The binder covered a surface of the SUKH-3 immunity protein from Allonocardiopsis opalescens formed by a highly charged helical stretch near the C-terminus, several loops and the adjoining strands. This target protein belongs to a toxin-antitoxin system, and the design set against it was a 64-residue minibinder. All structures and binding effects described here were computed, and none was measured.

Target sequence: MSTSSTAVDELMDVLVAGGLISAEGVRGCTGDEVARMLATNPSVDPPQEYIDFLRRPGRGAGRVLRGTSIFYPESLEAHDGAIELAEVDVPDFRVRDRFFIGHHQGDIHHFFEKDDPRPWAYVEGKDRSVVESDSMSGLLRMDVESLRERERAARDRRRS

Starting binder sequence: MIKKLELKKDKNGLYYVLIDGKEYIDVYVKENPYYLRGLSPEEFTKKETKELRKQFYKQLKKFQ

A model of the two together, with the target as the first chain:
Amino acid sequence: MSTSSTAVDELMDVLVAGGLISAEGVRGCTGDEVARMLATNPSVDPPQEYIDFLRRPGRGAGRVLRGTSIFYPESLEAHDGAIELAEVDVPDFRVRDRFFIGHHQGDIHHFFEKDDPRPWAYVEGKDRSVVESDSMSGLLRMDVESLRERERAARDRRRS
Amino acid sequence: MIKKLELKKDKNGLYYVLIDGKEYIDVYVKENPYYLRGLSPEEFTKKETKELRKQFYKQLKKFQ
């Protein structure tokens, strides 16, 4: 019997078996890398599914979420990026009680609220943060579905 | 040397982008709120990313 599979593990297994991501493209964090990421804000625990994400595709998931800066080691800058946003650009932006996981070149900030399993995003220039999904694995699934839709649309454009 | 973004909408209403005339499936429009996603640092510098997003927001207004 396989070990207790996380939702992240199950998704990665399906994607590798189906060929969307190569086995080599699923790159996890080491225990030391997970600890380093968690140390970016030791006062807030991210959800377990974020830790599951770090362990399995935390350094890469092929084309899934590519270019979001949610992957280690780019994610290490997320907390400091949020501090800079609050100090320089958006004084009312709350950093307290959030675990930041993405700092997409200063434009988009991804985070978890304390005790909330839902990934949030703040896009610079907008008036509020939004929930992106119900869970980290949900965020991954949404991007997979988006990627498949985009590939299908591109094929259809070429046929037309 | 500034890369050029073209924001397009196909016949089914799906947004897609061209960068310097080339379609990038991995660079795409996220909705709610609208922003440009997938500008990998392996392919685009920080300066290029800022410029492409600026062009994106300017062109998105044309679809209003």

In the starting model, binder Leu14, Tyr16, Ile25 and Tyr28 lay along the target helix, where binder Asp10 and Glu23 paired with target Arg157. Binder Tyr35 and Arg37 met target Glu132, and the binder's helix faced the target loop from His104 to Asp107. Each variant carried mutations in the binder and was compared with the reference, the best design up to that point, initially the starting sequence.

The predicted effect of L14F, E23R, S40K and R53L was, in short, much worse binding. No reliable complex emerged, so only the former contacts could guide interpretation. Binder Arg53 had hydrogen-bonded to target His104 and formed a salt bridge with target Asp107, neither of which a leucine side chain can do. E23R also put a positive charge where an acid had paired with target Arg157. Either could have contributed, and the variant was dropped.

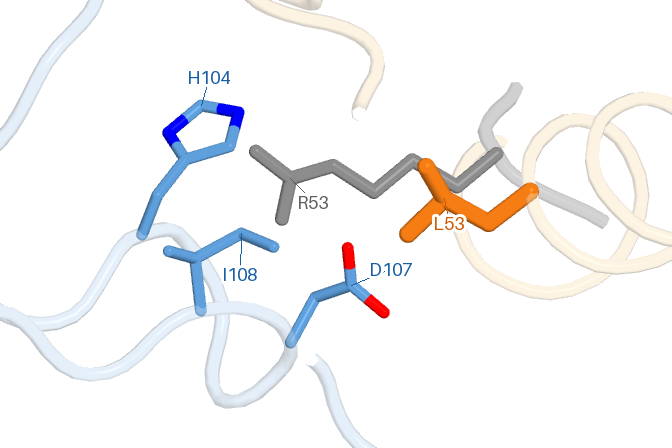
R53L beside target His104, Asp107 and Ile108, with the old side chain in gray, the new one in orange and target residues in blue. Throughout, dashed lines are the polar contacts of just the one model drawn; the text follows the consensus of the predictions, so the two can differ.

Introducing L14E, I25V, L39Y and T45S lowered predicted binding, leaving the reference unchanged. Binder Glu14 lost the packing that leucine had made against target Glu149. Val25 kept the backbone hydrogen bond to target Arg150, but the shorter side chain no longer reached target Ala154. Although binder Tyr39 now rested on target His104, binder Tyr35 lost its hydrogen bond to target Glu132. The decline could not be assigned to any one mutation.

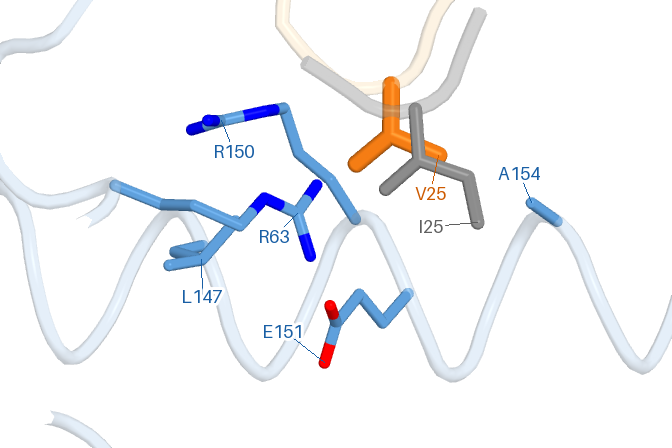
I25V with target Arg150, Glu151 and Ala154.

The Y28P variant underperformed the reference by a wide margin in prediction and was rejected. Tyr28, in the binder's third strand, had hydrogen-bonded to target Asp143 while lying against target Arg150. Proline kept only the Arg150 contact, and the salt bridge from binder Arg37 to target Glu132 and the packing of binder Ile25 on target Ala154 also disappeared. Proline lacks both a hydroxyl and a backbone NH, so it may have disturbed the strand as well as removing the hydrogen bond.

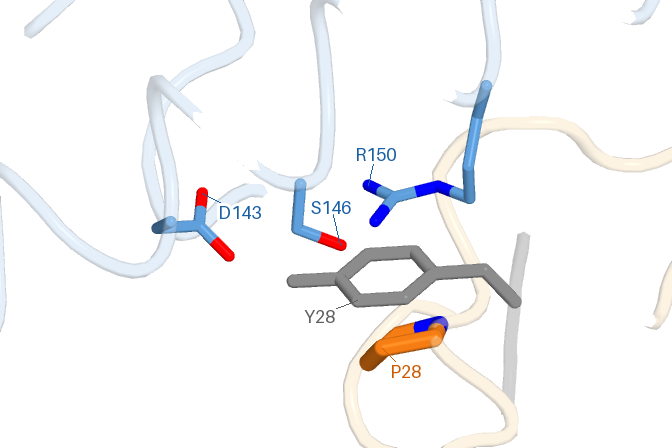
Y28P with target Asp143, Ser146 and Arg150.

In a word, the prediction for D26S was worse. Asp26, in a binder loop, had formed salt bridges with target Arg63 and Arg66, whereas serine only grazed target Arg66 and Arg150. A new backbone hydrogen bond from binder Leu39 to target Gln105 came with lost packing at binder Ile25 and Lys46. This arginine-rich pocket appeared to favor a negative charge, and Asp26 was retained.

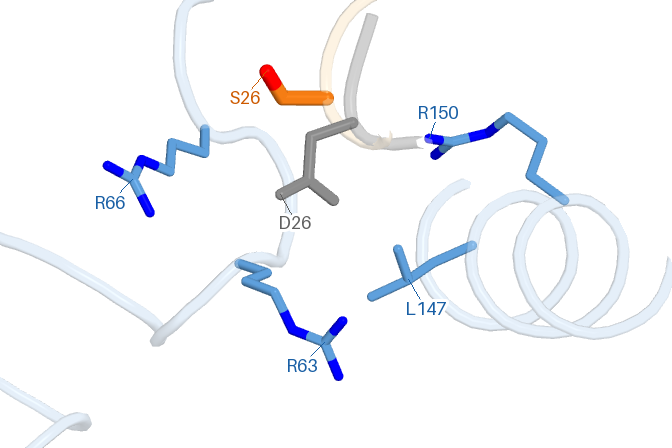
D26S among target Arg63, Arg66, Leu147 and Arg150.

Introducing L14K, E23W, G38Q and P41N sharply reduced predicted binding, and the binder could not be placed with confidence. Tryptophan removed the acid that had paired with target Arg157, and lysine brought a charge to the position that had packed against target Glu149. Binder Gly38 and Pro41 had hardly met the target, but replacing glycine and proline can reshape a loop. None of these mutations was kept.

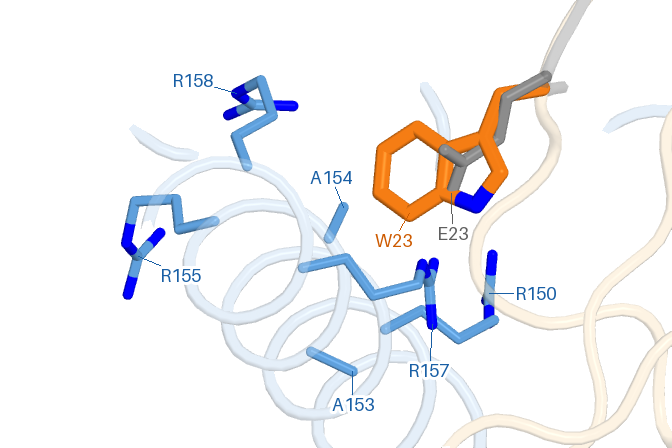
E23W laid onto the earlier design's pose, near target Ala154, Arg157 and Arg158.

The set K11R, Y16F, D26E and E42F ranked far below the reference in prediction, gave no dependable binding mode and was discarded. E42F eliminated the acid that had paired with target Arg66. D26E kept its charge but lengthened the side chain facing target Arg63 and Arg66, while Y16F removed a hydroxyl near target Arg157. Binder Lys11 had made no lasting contact. These mostly conservative changes offered no clear explanation for so large a loss.

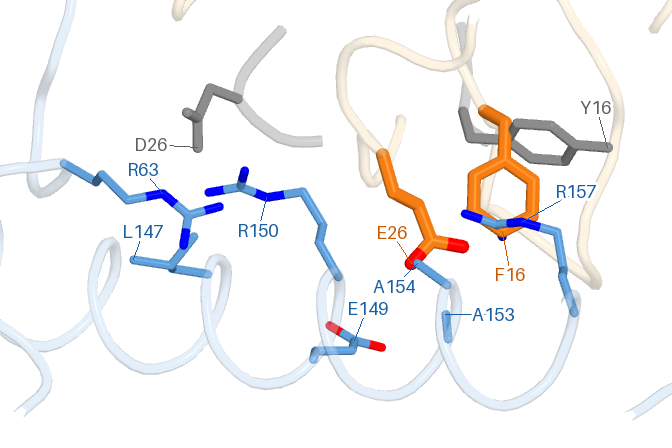
D26E and Y16F laid onto the earlier design's pose, with target Arg63, Arg150 and Arg157.

For D10E, Y16R, S40Q and R53Y, the computed verdict was much worse. The binder's position was again uncertain. Y16R placed an arginine where tyrosine had lain against target Arg157, inviting repulsion, and R53Y removed the charge that had paired with target Asp107. These seemed likelier causes than lengthening the acid at position 10 or altering the peripheral Ser40, though none was tested alone. The reference stood.

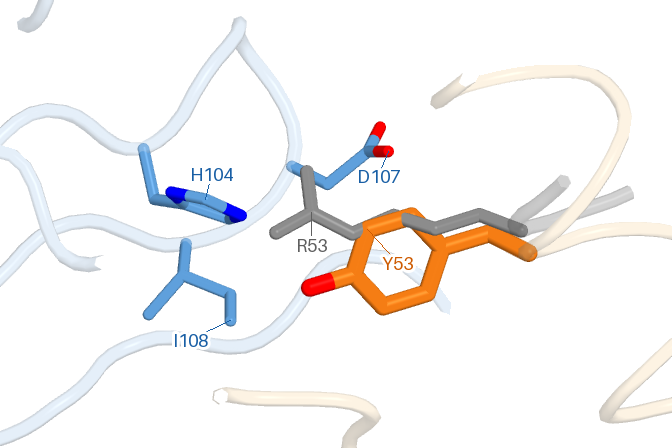
R53Y with target His104, Asp107 and Ile108.

Introducing I25E, Y28P, R37Y and R53Q greatly weakened predicted binding and yielded no trustworthy complex. Y28P had already been damaging by itself. In addition, the binder gave up the arginines that had paired with target Glu132 and Asp107, and an acid replaced the isoleucine that had packed along target Arg150, Glu151 and Ala154. The variant was set aside.

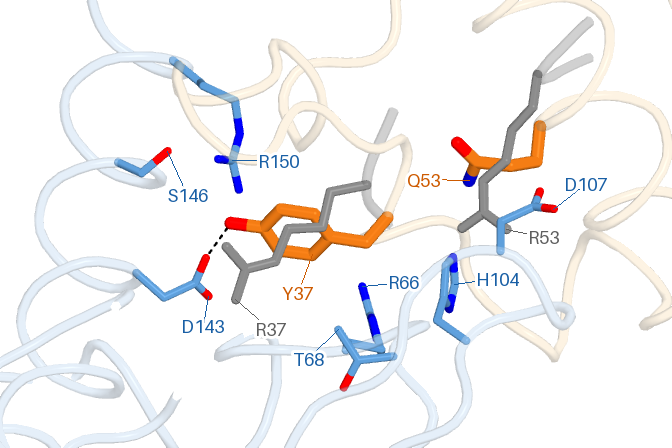
R37Y and R53Q with target Thr68, His104, Asp107 and Asp143.

The combination L14M, Y16R, D26W and R53D fell far short of the reference in prediction and was not pursued. With no settled pose to inspect, charge offered a plausible reading. Binder Asp53 would face target Asp107, binder Arg16 would face target Arg157, and a bulky, neutral tryptophan would replace the acid beside target Arg63 and Arg66. Any effect of the milder L14M was obscured.

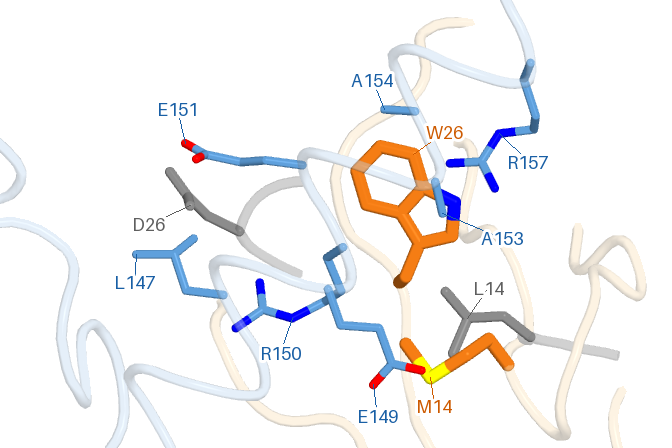
D26W and L14M laid onto the earlier design's pose, with target Leu147, Glu149, Arg150 and Ala153.

Summed up in a word, K46L was predicted to be better, and it became the reference. Position 46, in the binder's helix, packed against target Gln105 both before and after, so the contacts did not explain the gain. Leucine may have suited the helix, or the loss of a flexible positive side chain may have helped against a target rich in arginine.

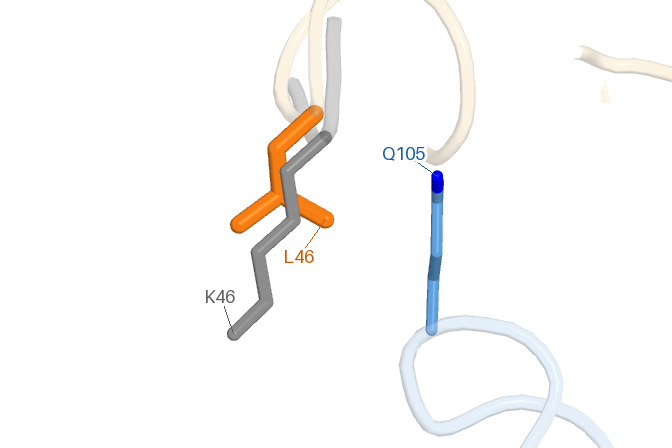
K46L beside target Gln105.

Introducing L14F, K30I, L39F and Y57F lowered predicted binding, and the variant was dropped. In the reference, binder Lys30 formed a salt bridge with target Glu132 and binder Tyr57 hydrogen-bonded to target Asp107; the nonpolar replacements lost both. Binder Phe14 packed on target Ala153 instead of Glu149, and Phe39 remained peripheral. Hydrogen bonds from binder Thr49 to target Gln105 and from binder Arg53 to target His104 also vanished, suggesting that the binder's helix had loosened from this loop.

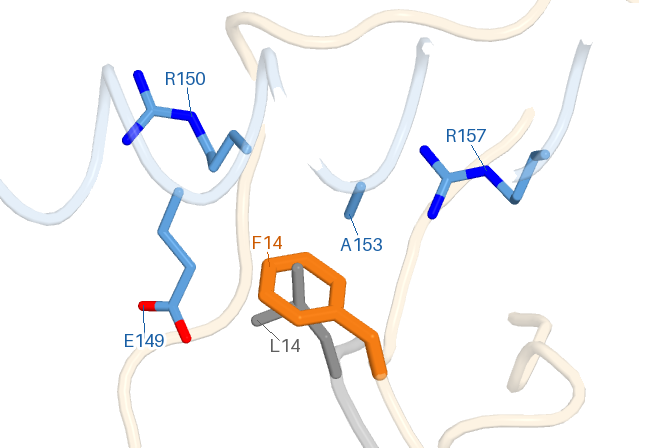
L14F with target Glu149, Arg150, Ala153 and Arg157.

The L14E variant substantially underperformed the reference in prediction and was rejected. Leucine, in the binder's second strand, had packed against target Glu149, whereas glutamate made no stable contact, and the salt bridge from binder Lys30 to target Glu132 was lost. Removing nonpolar packing and placing one acid near another probably both mattered. The earlier combination containing L14E had suffered less against its own reference, so the size of the penalty seemed to depend on context.

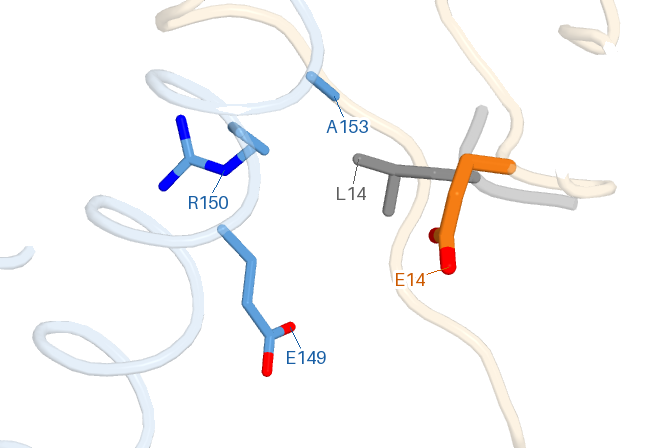
L14E with target Glu149, Arg150 and Ala153.

The prediction for L14I, S40T, E42A and T45S was, in a word, better, and this variant became the reference with K46L retained. Binder Ile14 packed against target Ala153 as well as Glu149, and Thr40 rested on target Arg66, which serine had only brushed. Ala42 gave up a salt bridge to Arg66, although binder Glu43 still supplied one, and position 45 stayed clear of the target. Binder Tyr28 gained packing on target Asp143, while binder Thr49 lost its hydrogen bond to target Gln105. Closer packing by the β-branched residues was a plausible cause, but no mutation could be credited individually.

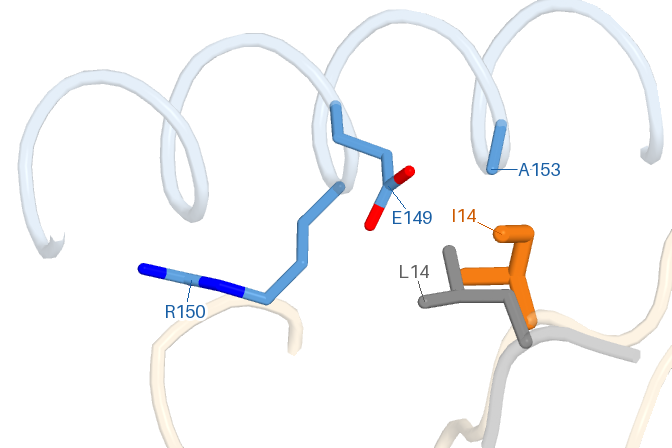
L14I with target Glu149, Arg150 and Ala153.

Introducing I25M, K30R, R37K and L39F markedly reduced predicted binding, so the reference was kept. Binder Met25 made broader contact with the target helix, Arg30 preserved the salt bridge to target Glu132, and Phe39 stayed at the margin. Binder Arg37, however, had packed on target Thr68 and bridged target Glu132 and Asp143, whereas lysine merely lay against target His104. Binder Glu43 also lost its pairing with target Arg66, which binder Asp26 took up. Arginine's broad guanidinium group may have been needed at position 37 to span both acids, though R37K was not tested alone.

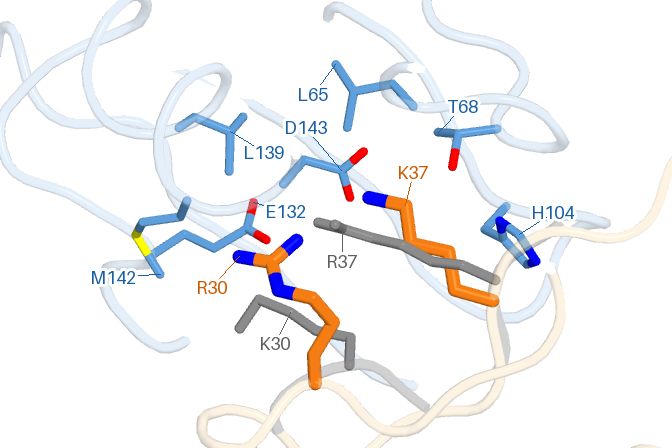
R37K and K30R with target Thr68, His104, Glu132 and Asp143.

The Y16Q variant roughly matched the reference in prediction and was not adopted. Glutamine packed against target Arg157 as tyrosine had, suggesting that an aromatic ring was unnecessary. The salt bridge from binder Asp10 to Arg157 and the hydrogen bond from binder Tyr57 to target Asp107 were lost, while binder Ile14 gained contact with target Arg150 and binder Thr49 regained its bond to target Gln105. These exchanges apparently balanced.

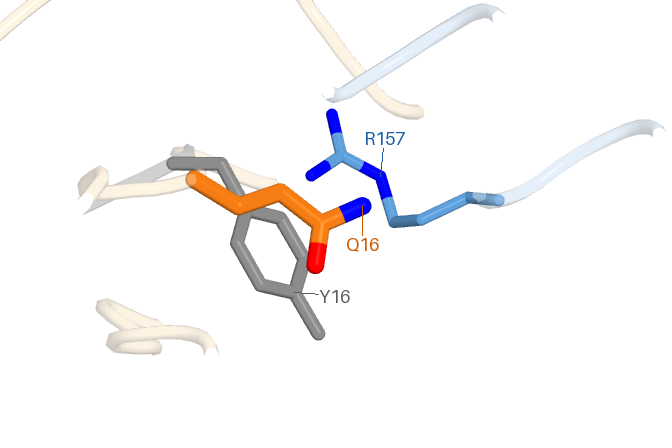
Y16Q beside target Arg157.

In a word, the predicted effect of L46A was neutral, and leucine was retained. Alanine scarcely reached target Gln105, and binder Arg53 lost a hydrogen bond to that residue's backbone. Leucine's packing therefore seemed to add little, and the earlier gain from K46L may have come mainly from removing lysine.

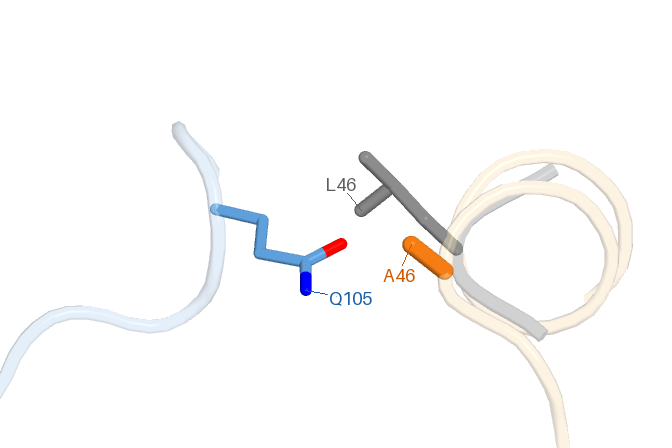
L46A beside target Gln105.

The best design overall carried L14I, S40T, E42A, T45S and K46L. It was predicted to bind far better than the starting design, and its interface was modelled with confidence.

Final binder sequence: MIKKLELKKDKNGIYYVLIDGKEYIDVYVKENPYYLRGLTPAEFSLKETKELRKQFYKQLKKFQ

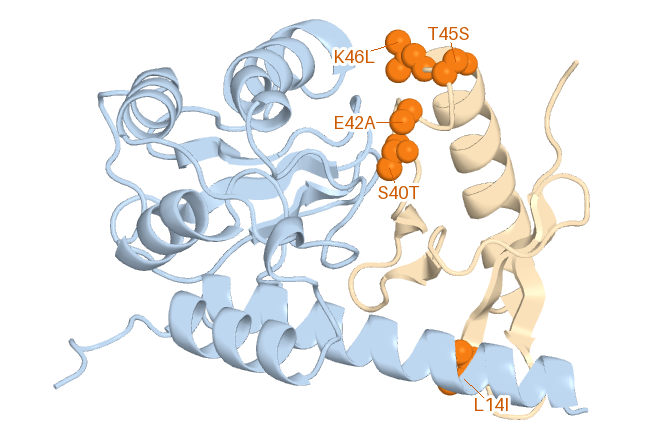
The whole final complex, with the target in pale blue, the binder in pale orange and the side chains that differ from the start as orange spheres.

Along the target helix, the predictions favored a branched nonpolar side chain at binder position 14 against Glu149 and Ala153, isoleucine at 25 against Ala154, and tyrosine at 28 reaching Asp143 and Arg150. Glutamate at 14 and proline at 28 were each strongly disfavored alone. The target's Arg63, Arg66 and Arg157 were met by acids at binder positions 26, 43, 10 and 23, with the clearest evidence for Asp26; the acid at 42 was dispensable in the combination tested.

On the target's acidic side, the predictions favored binder Arg37, together with Lys30 and Tyr35, at Glu132, and binder Arg53 at His104 and Asp107. Every variant replacing either arginine fared much worse, although always alongside other mutations. Binder position 16 accepted tyrosine or glutamine, and position 46 accepted leucine or alanine, with leucine preferred to lysine. Overall, the predictions favored close packing and complementary charges, and weighed against like charges facing target Glu149, Asp107 or Arg157.